# Mutating a minibinder against UnaG

The target was UnaG, the bilirubin-inducible fluorescent protein of Anguilla japonica.

Target sequence: MVEKFVGTWKIADSHNFGEYLKAIGAPKELSDGGDATTPTLYISQKDGDKMTVKIENGPPTFLDTQVKFKLGEEFDEFPSDRRKGVKSVVNLVGEKLVYVQKWDGKETTYVREIKDGKLVVTLTMGDVVAVRSYRRATE

Starting minibinder: LEEELRALRRIIERDRPHIVKYLESFGEDPEENAERLSNLANIFAKHVAIERAAKGLPLMSEEEFEEVKRVAFEILSEIFREVKSR

Structure prediction before any mutation:
Amino acid sequence: MVEKFVGTWKIADSHNFGEYLKAIGAPKELSDGGDATTPTLYISQKDGDKMTVKIENGPPTFLDTQVKFKLGEEFDEFPSDRRKGVKSVVNLVGEKLVYVQKWDGKETTYVREIKDGKLVVTLTMGDVVAVRSYRRATE
Amino acid sequence: LEEELRALRRIIERDRPHIVKYLESFGEDPEENAERLSNLANIFAKHVAIERAAKGLPLMSEEEFEEVKRVAFEILSEIFREVKSR
Repeated sequence: MVEKFVGTWKIADSHNFGEYLKAIGAPKELSDGGDATTPTLYISQKDGDKMTVKIENGPPTFLDTQVKFKLGEEFDEFPSDRRKGVKSVVNLVGEKLVYVQKWDGKETTYVREIKDGKLVVTLTMGDVVAVRSYRRATE
Repeated sequence: LEEELRALRRIIERDRPHIVKYLESFGEDPEENAERLSNLANIFAKHVAIERAAKGLPLMSEEEFEEVKRVAFEILSEIFREVKSR
């Protein structure tokens, strides 16, 4: 059930995010902000399988971005880090929301799960692993 | 502001093939398409801000950023209409 991911989430902890951003090829200005960025996530769902993930309140050079998708359906993405030709899919695998992006023969994965009431996001690119934890804000 | 708009146009032109491919993926819902275009405009305005920061140039004011975003939306809407013109 994706309902447990729905809500407003504020960053509580972040490790190695700058190195993750470098690994996917993000501009230096994005990766230098790394673990110091304080995004707020807004996650919503419609019809049980359509989701919107919106990110706000980063540094001045990090502006709002939004992704809408249907679980299990591949979609084209134009991410804020300027990667081109990104194909993405999001699946619910057990209790985890697994988001895979593919481009230029490369692949990165976001695994979202709820642990002790927190949204824990594990981001993997090759050997680089970042973890970001979010505390639920007022719904 | 003229420098920011020149940067915007250069960046959009460089990325035009990818923008066209992305816009081709849009469905038929006008309200959804307008929202997606607005989000894309925000992304390109952000790219101008990032490029300026990388060059050590003064940050855009909120008003300047909104104007760059507005112009980005206009340009991207025009491209979208061309993509849909068949």

All structures and binding outcomes here were computational predictions, and none was measured experimentally.

## Round 1: N39L/I43F/A54F

N39L/I43F/A54F ranked far worse than the starting design, which served as the reference. Binder N39 had hydrogen-bonded to the backbone of target Q66, while I43 lay against target S80 and A54 against target E29. The mutant could not be placed reliably. Phenylalanine may have been too bulky at position 43, but this round did not separate the mutations.

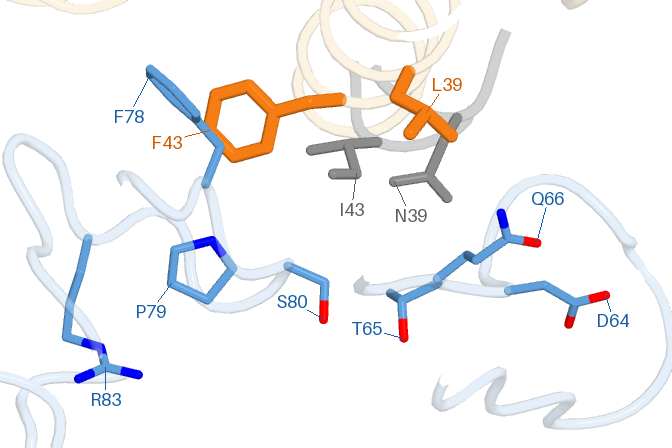
I43F and N39L near target Q66, F78 and S80, with old side chains in gray, new ones in orange and target residues in blue. The close-ups each come from a single predicted structure, whose polar contacts are dashed; the text follows the consensus of the predictions, so the two can differ.

## Round 2: R14D/N39L/A54F

R14D/N39L/A54F was predicted to be neutral and was not kept. Binder R14 had held a positive charge near target R82 and K84; aspartate removed that repulsion but only grazed K84. Binder L39 lost the hydrogen bond to target Q66, while F54 met target P27, E29 and R82. The pose shifted, trading contacts elsewhere. Since N39L and A54F were tolerated here, I43F became the likeliest cause of the drop in round 1.

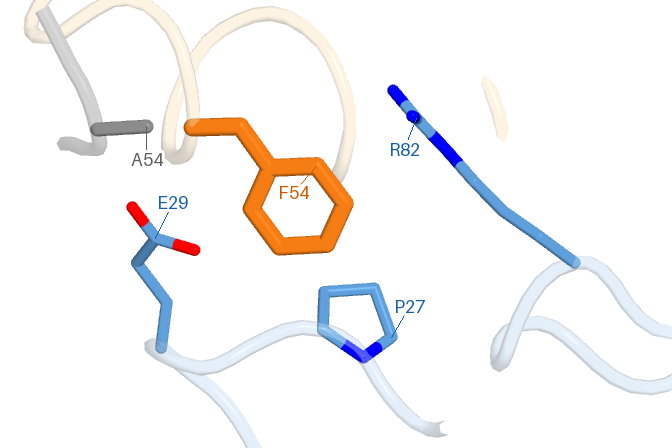
A54F beside target P27, E29 and R82.

## Round 3: H47E/A54Y

H47E/A54Y ranked worse than the reference. In helix 2, binder H47 had hydrogen-bonded to the backbone of target S80 and rested against R82, and binder A54 had touched target E29. No dependable pose emerged, so loss of the histidine's interactions was only a possible explanation.

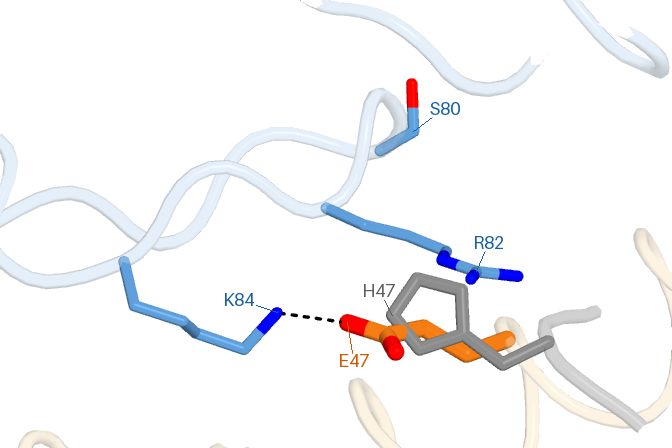
H47E with target S80, R82 and K84.

## Round 4: Y22H/H47Q/I50N

Y22H/H47Q/I50N was predicted to be deleterious. Binder Y22, in helix 1, had covered target D76, E77 and F78, and binder I50 had made a hydrophobic contact with target L30. A smaller ring and a polar amide may have weakened this packing, but H47 changed too, and the new pose was too uncertain to interpret.

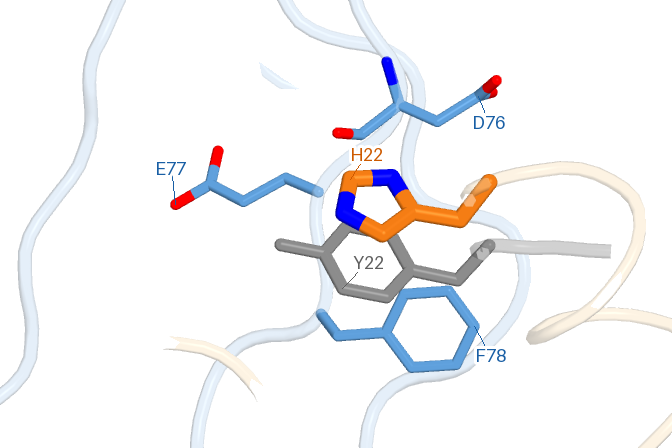
Y22H next to target D76, E77 and F78.

## Round 5: D15Y/Y22W

With D15Y/Y22W, the design ranked far worse. Binder D15 had formed salt bridges with target R82 and K84, which tyrosine could not supply, and tryptophan enlarged the ring that had lain along target D76 to F78. Either lost charge pairing or crowding might have explained why the binder found no well-defined position.

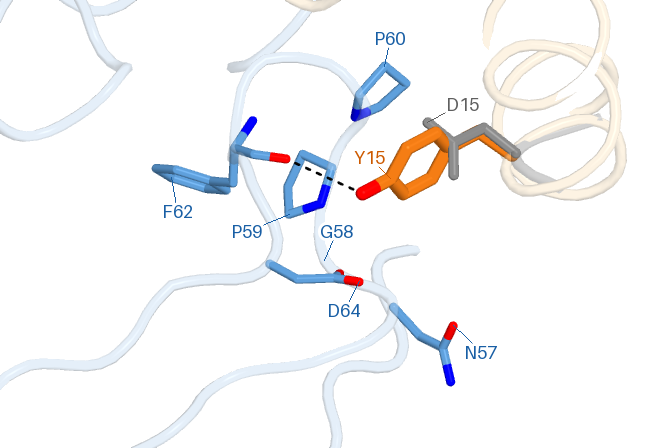
D15Y, with the old binder overlaid on the new pose, near target N57, P60, F62 and D64.

## Round 6: N39S/K46F/V71E

N39S/K46F/V71E ranked better and became the reference. In helix 2, binder K46 had contacted target L63 and hydrogen-bonded to its backbone. Phenylalanine gave up that bond but settled among target L30, T61, L63 and S80, a partly hydrophobic patch suited to an aromatic ring.

Binder S39 preserved the hydrogen bond to the target Q66 backbone, and binder N42 gained one to the target F62 backbone. Position 71, in helix 3, had no lasting target contact before or after. K46F seemed the most plausible contributor, although it was not tested alone.

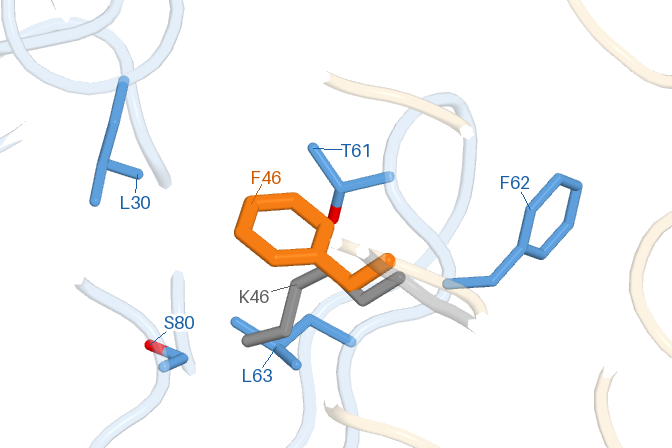
K46F among target L30, T61, F62, L63 and S80.

## Round 7: I11L/P30E/I50V

I11L/P30E/I50V left the ranking about the same and was set aside. Binder I50 had touched target P27 and E29, and the shorter valine touched E29 and L30, apparently a comparable fit. Binder L11 only brushed target R82, and binder position 30 stayed out of the interface.

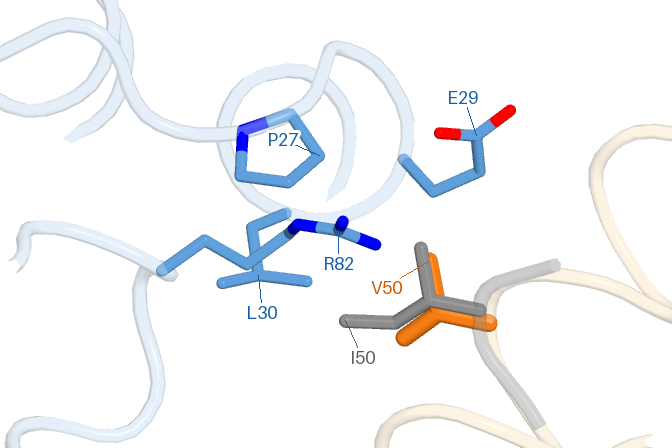
I50V with target P27, E29, L30 and R82.

## Round 8: N42F/I43E/A54H

N42F/I43E/A54H was predicted to be strongly deleterious. The amide of binder N42 had hydrogen-bonded to the backbone of target F62 and D64, and binder I43 had fitted against target T65 and S80. Binder A54 had hardly reached target E29. The mutant gave no trustworthy pose, but removing a hydrogen-bonding side chain and putting a charge in a packed position were both plausible costs.

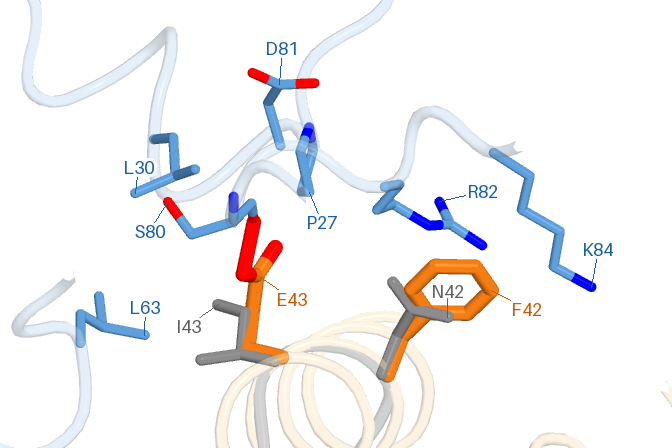
I43E and N42F, with the old binder overlaid on the new pose, near target L30, L63, S80 and R82.

## Round 9: R36Q/L59Y

R36Q/L59Y was predicted to be beneficial, and both mutations were carried forward. In the binder loop after helix 2, L59 had only skimmed target P60. Tyrosine reached farther, lying against target P60 and T61 and hydrogen-bonding to the T61 backbone. Binder position 36 merely exchanged a marginal contact with target K68 for one with Q66. The new loop contacts offered the more direct explanation, though less positive charge near K68 could also have helped.

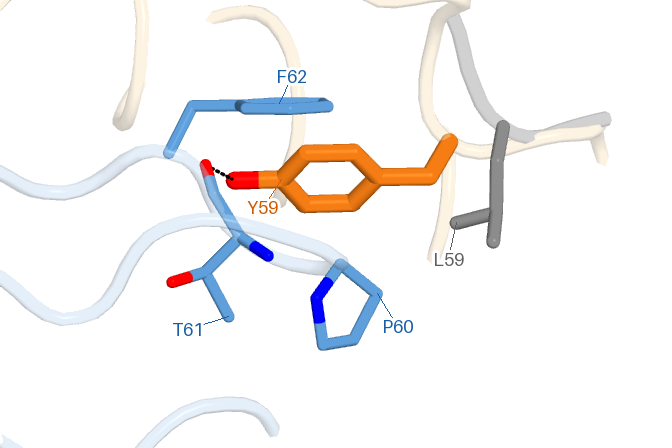
L59Y beside target P60, T61 and F62.

## Round 10: D15W/I43W/F65Y

D15W/I43W/F65Y ranked far worse than the new reference. Binder D15 had paired with target K84, I43 had contacted target T65 and S80, and F65, in helix 3, had leaned on target F62. The mutant's placement was unreliable. As in rounds 1 and 5, a large aromatic at position 43 or 15 was a reasonable suspect.

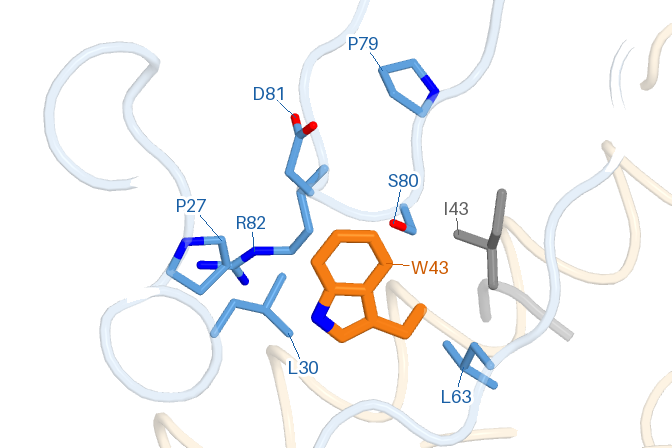
I43W amid target L30, L63, P79, S80 and R82.

## Round 11: N42Y/I43L

The prediction for N42Y/I43L was strongly deleterious. Binder Y42 still hydrogen-bonded to the target backbone, at F62 and L63 rather than F62 and D64. Leucine at position 43 kept target S80 but left T65 for F78 and P79. Elsewhere, binder S39 and H47 lost their bonds to the backbone of target Q66 and S80. The new side chains may therefore have made their own contacts at the expense of the fit along helix 2.

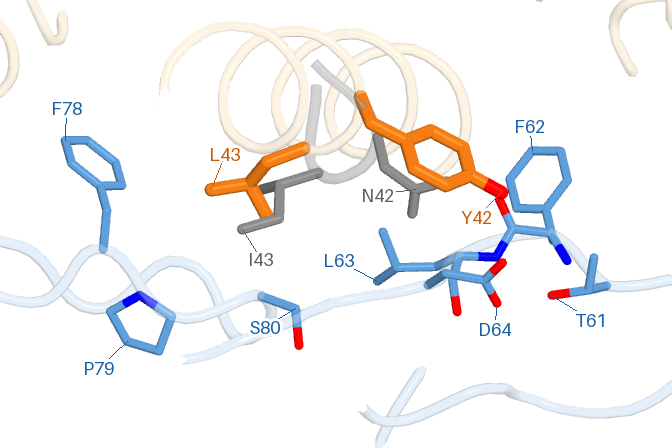
N42Y and I43L with target F62, L63, D64, F78 and S80.

## Round 12: S25A/L40V/Y59I

S25A/L40V/Y59I ranked far worse. Binder I59 still touched target P60 but lost the tyrosine's packing and hydrogen bond at target T61. Alanine at binder position 25 retained little of the serine's contact with target D76, while binder V40 remained on target F78. Every mutation shrank a side chain, suggesting a looser interface, and the loss at T61 fitted the interpretation of round 9.

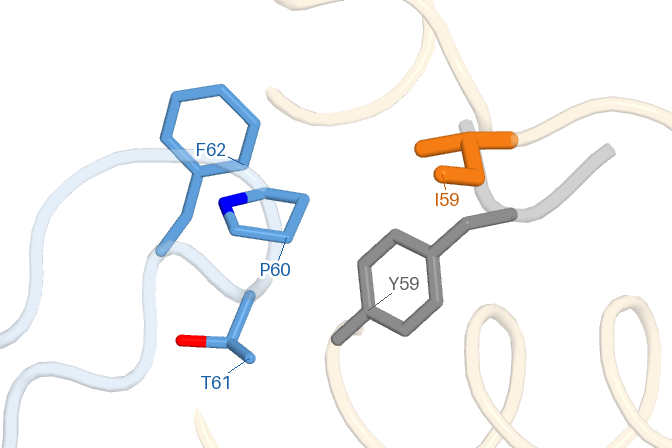
Y59I near target P60, T61 and F62.

## Round 13: S25R/H47Q/M60Y

S25R/H47Q/M60Y was predicted to be deleterious. Binder R25 gained a salt bridge with target D76 but approached the like-charged target K87. Binder Q47 kept the bond to the target S80 backbone and added one to R82, while binder Y60, like the methionine, remained peripheral. Meanwhile, binder N42 lost its bond to target F62, I43 left target S80, and I50 left target E29. These losses along helix 2 may have outweighed the added polar contacts.

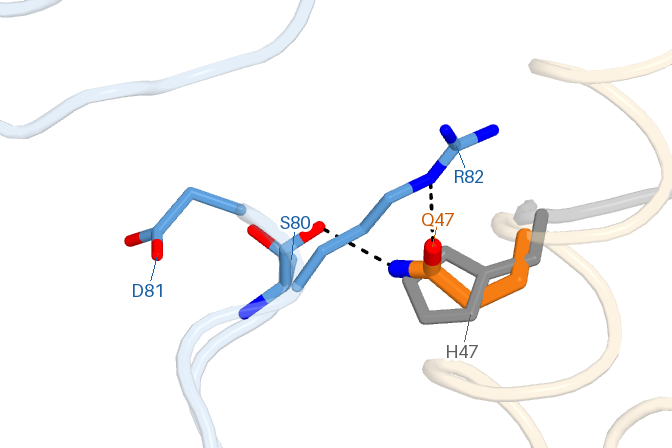
H47Q alongside target S80, D81 and R82.

## Round 14: R14E/A49N/L57K

R14E/A49N/L57K ranked better and was adopted as the reference. Reversing the charge at binder position 14 turned a repulsion from target R82 into a salt bridge, and neighboring D15 gained a salt bridge to R82 and contact with target F78. Binder N49 only grazed target P60 and T61, and position 57 made no consistent contact.

Charge pairing was the likeliest cause, though R14E was not isolated. Aspartate had formed no such bridge in round 2, perhaps because it was shorter, but the accompanying residues also differed.

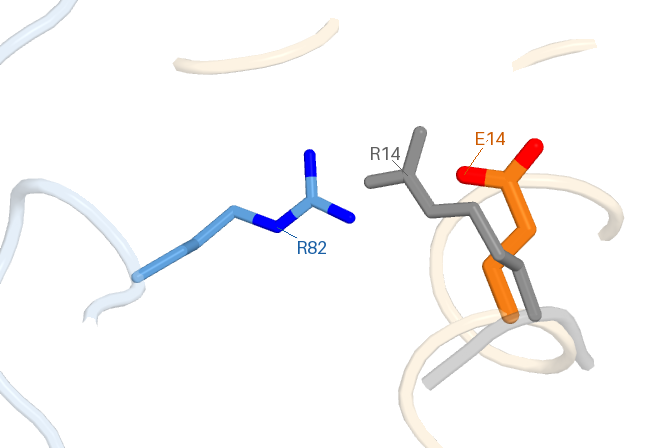
R14E with target R82.

## Round 15: I50V/A53K/E64V

I50V/A53K/E64V ranked level with the reference and was not retained. Binder V50 maintained the contact with target E29, and binder K53 lay against that glutamate more fully than alanine had, without forming a salt bridge. Binder position 64 stayed off the interface. Any gain may have been offset by the lost bridge between binder D15 and target K84.

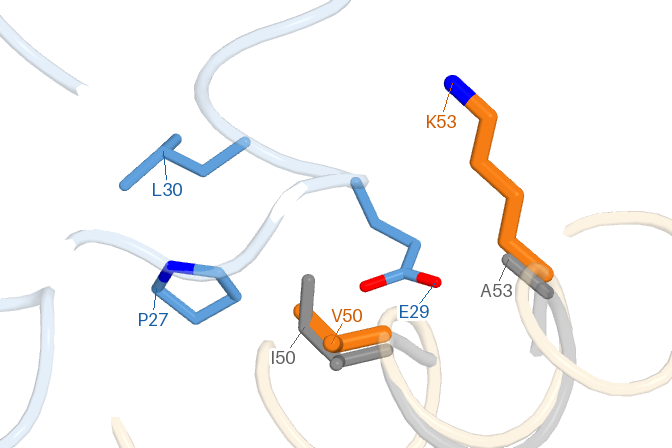
I50V and A53K near target P27, E29 and L30.

## Round 16: E28G/D29E/I50V

E28G/D29E/I50V was predicted to be neutral, leaving the reference unchanged. Binder loop positions 28 and 29 had no persistent target contact in either design. Valine again stood in for isoleucine against target E29, and the loss of contact between binder H47 and target D81 had no evident cost.

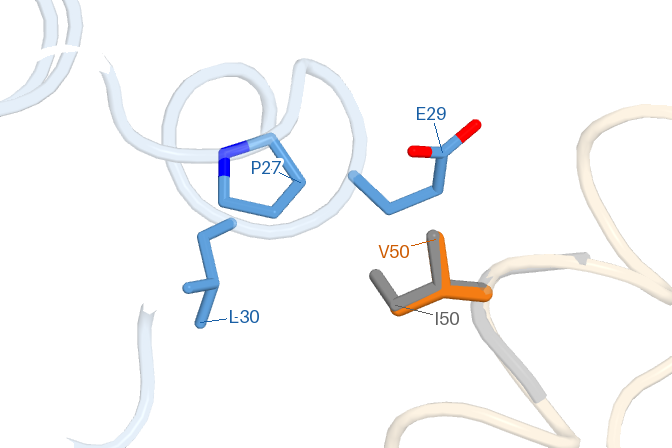
I50V beside target P27, E29 and L30.

## The final design and what the predictions favored

The best design came from round 14. It carried R14E/R36Q/N39S/K46F/A49N/L57K/L59Y/V71E, ranked far better than the start, and had a confidently predicted interface.

Final sequence: LEEELRALRRIIEEDRPHIVKYLESFGEDPEENAEQLSSLANIFAFHVNIERAAKGKPYMSEEEFEEVKREAFEILSEIFREVKSR

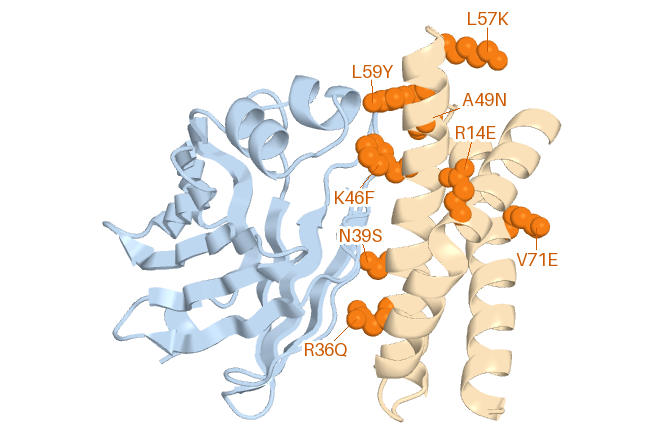
The final complex, with UnaG in pale blue, the binder in pale orange and side chains that differ from the start as orange spheres.

Because mutations were always combined, the preferences at single positions remained inferences. In binder helix 1, the predictions favored acidic E14 and D15 facing the basic patch of target R82 and K84. Target F78 was met by hydrophobic and aromatic binder residues I19, Y22, L40 and F44.

Along binder helix 2, they favored compact polar side chains that bonded to the target backbone: S39 to Q66, N42 to F62 and D64, and H47 to S80. Between these, isoleucine suited position 43, and an aromatic ring at 46 suited the patch of target L30, T61 and L63. Either isoleucine or valine served at 50. In the following loop, tyrosine at 59 was favored against target P60 and T61, although only its packing, and not its hydrogen bond, persisted in the final model.

The predictions argued against large aromatics at binder positions 15, 42 and 43, and against shrinking Y59. Every design that replaced Y22, I43 or H47 ranked worse, and new local contacts did not compensate when helix 2 lost its existing hydrogen bonds to the target backbone.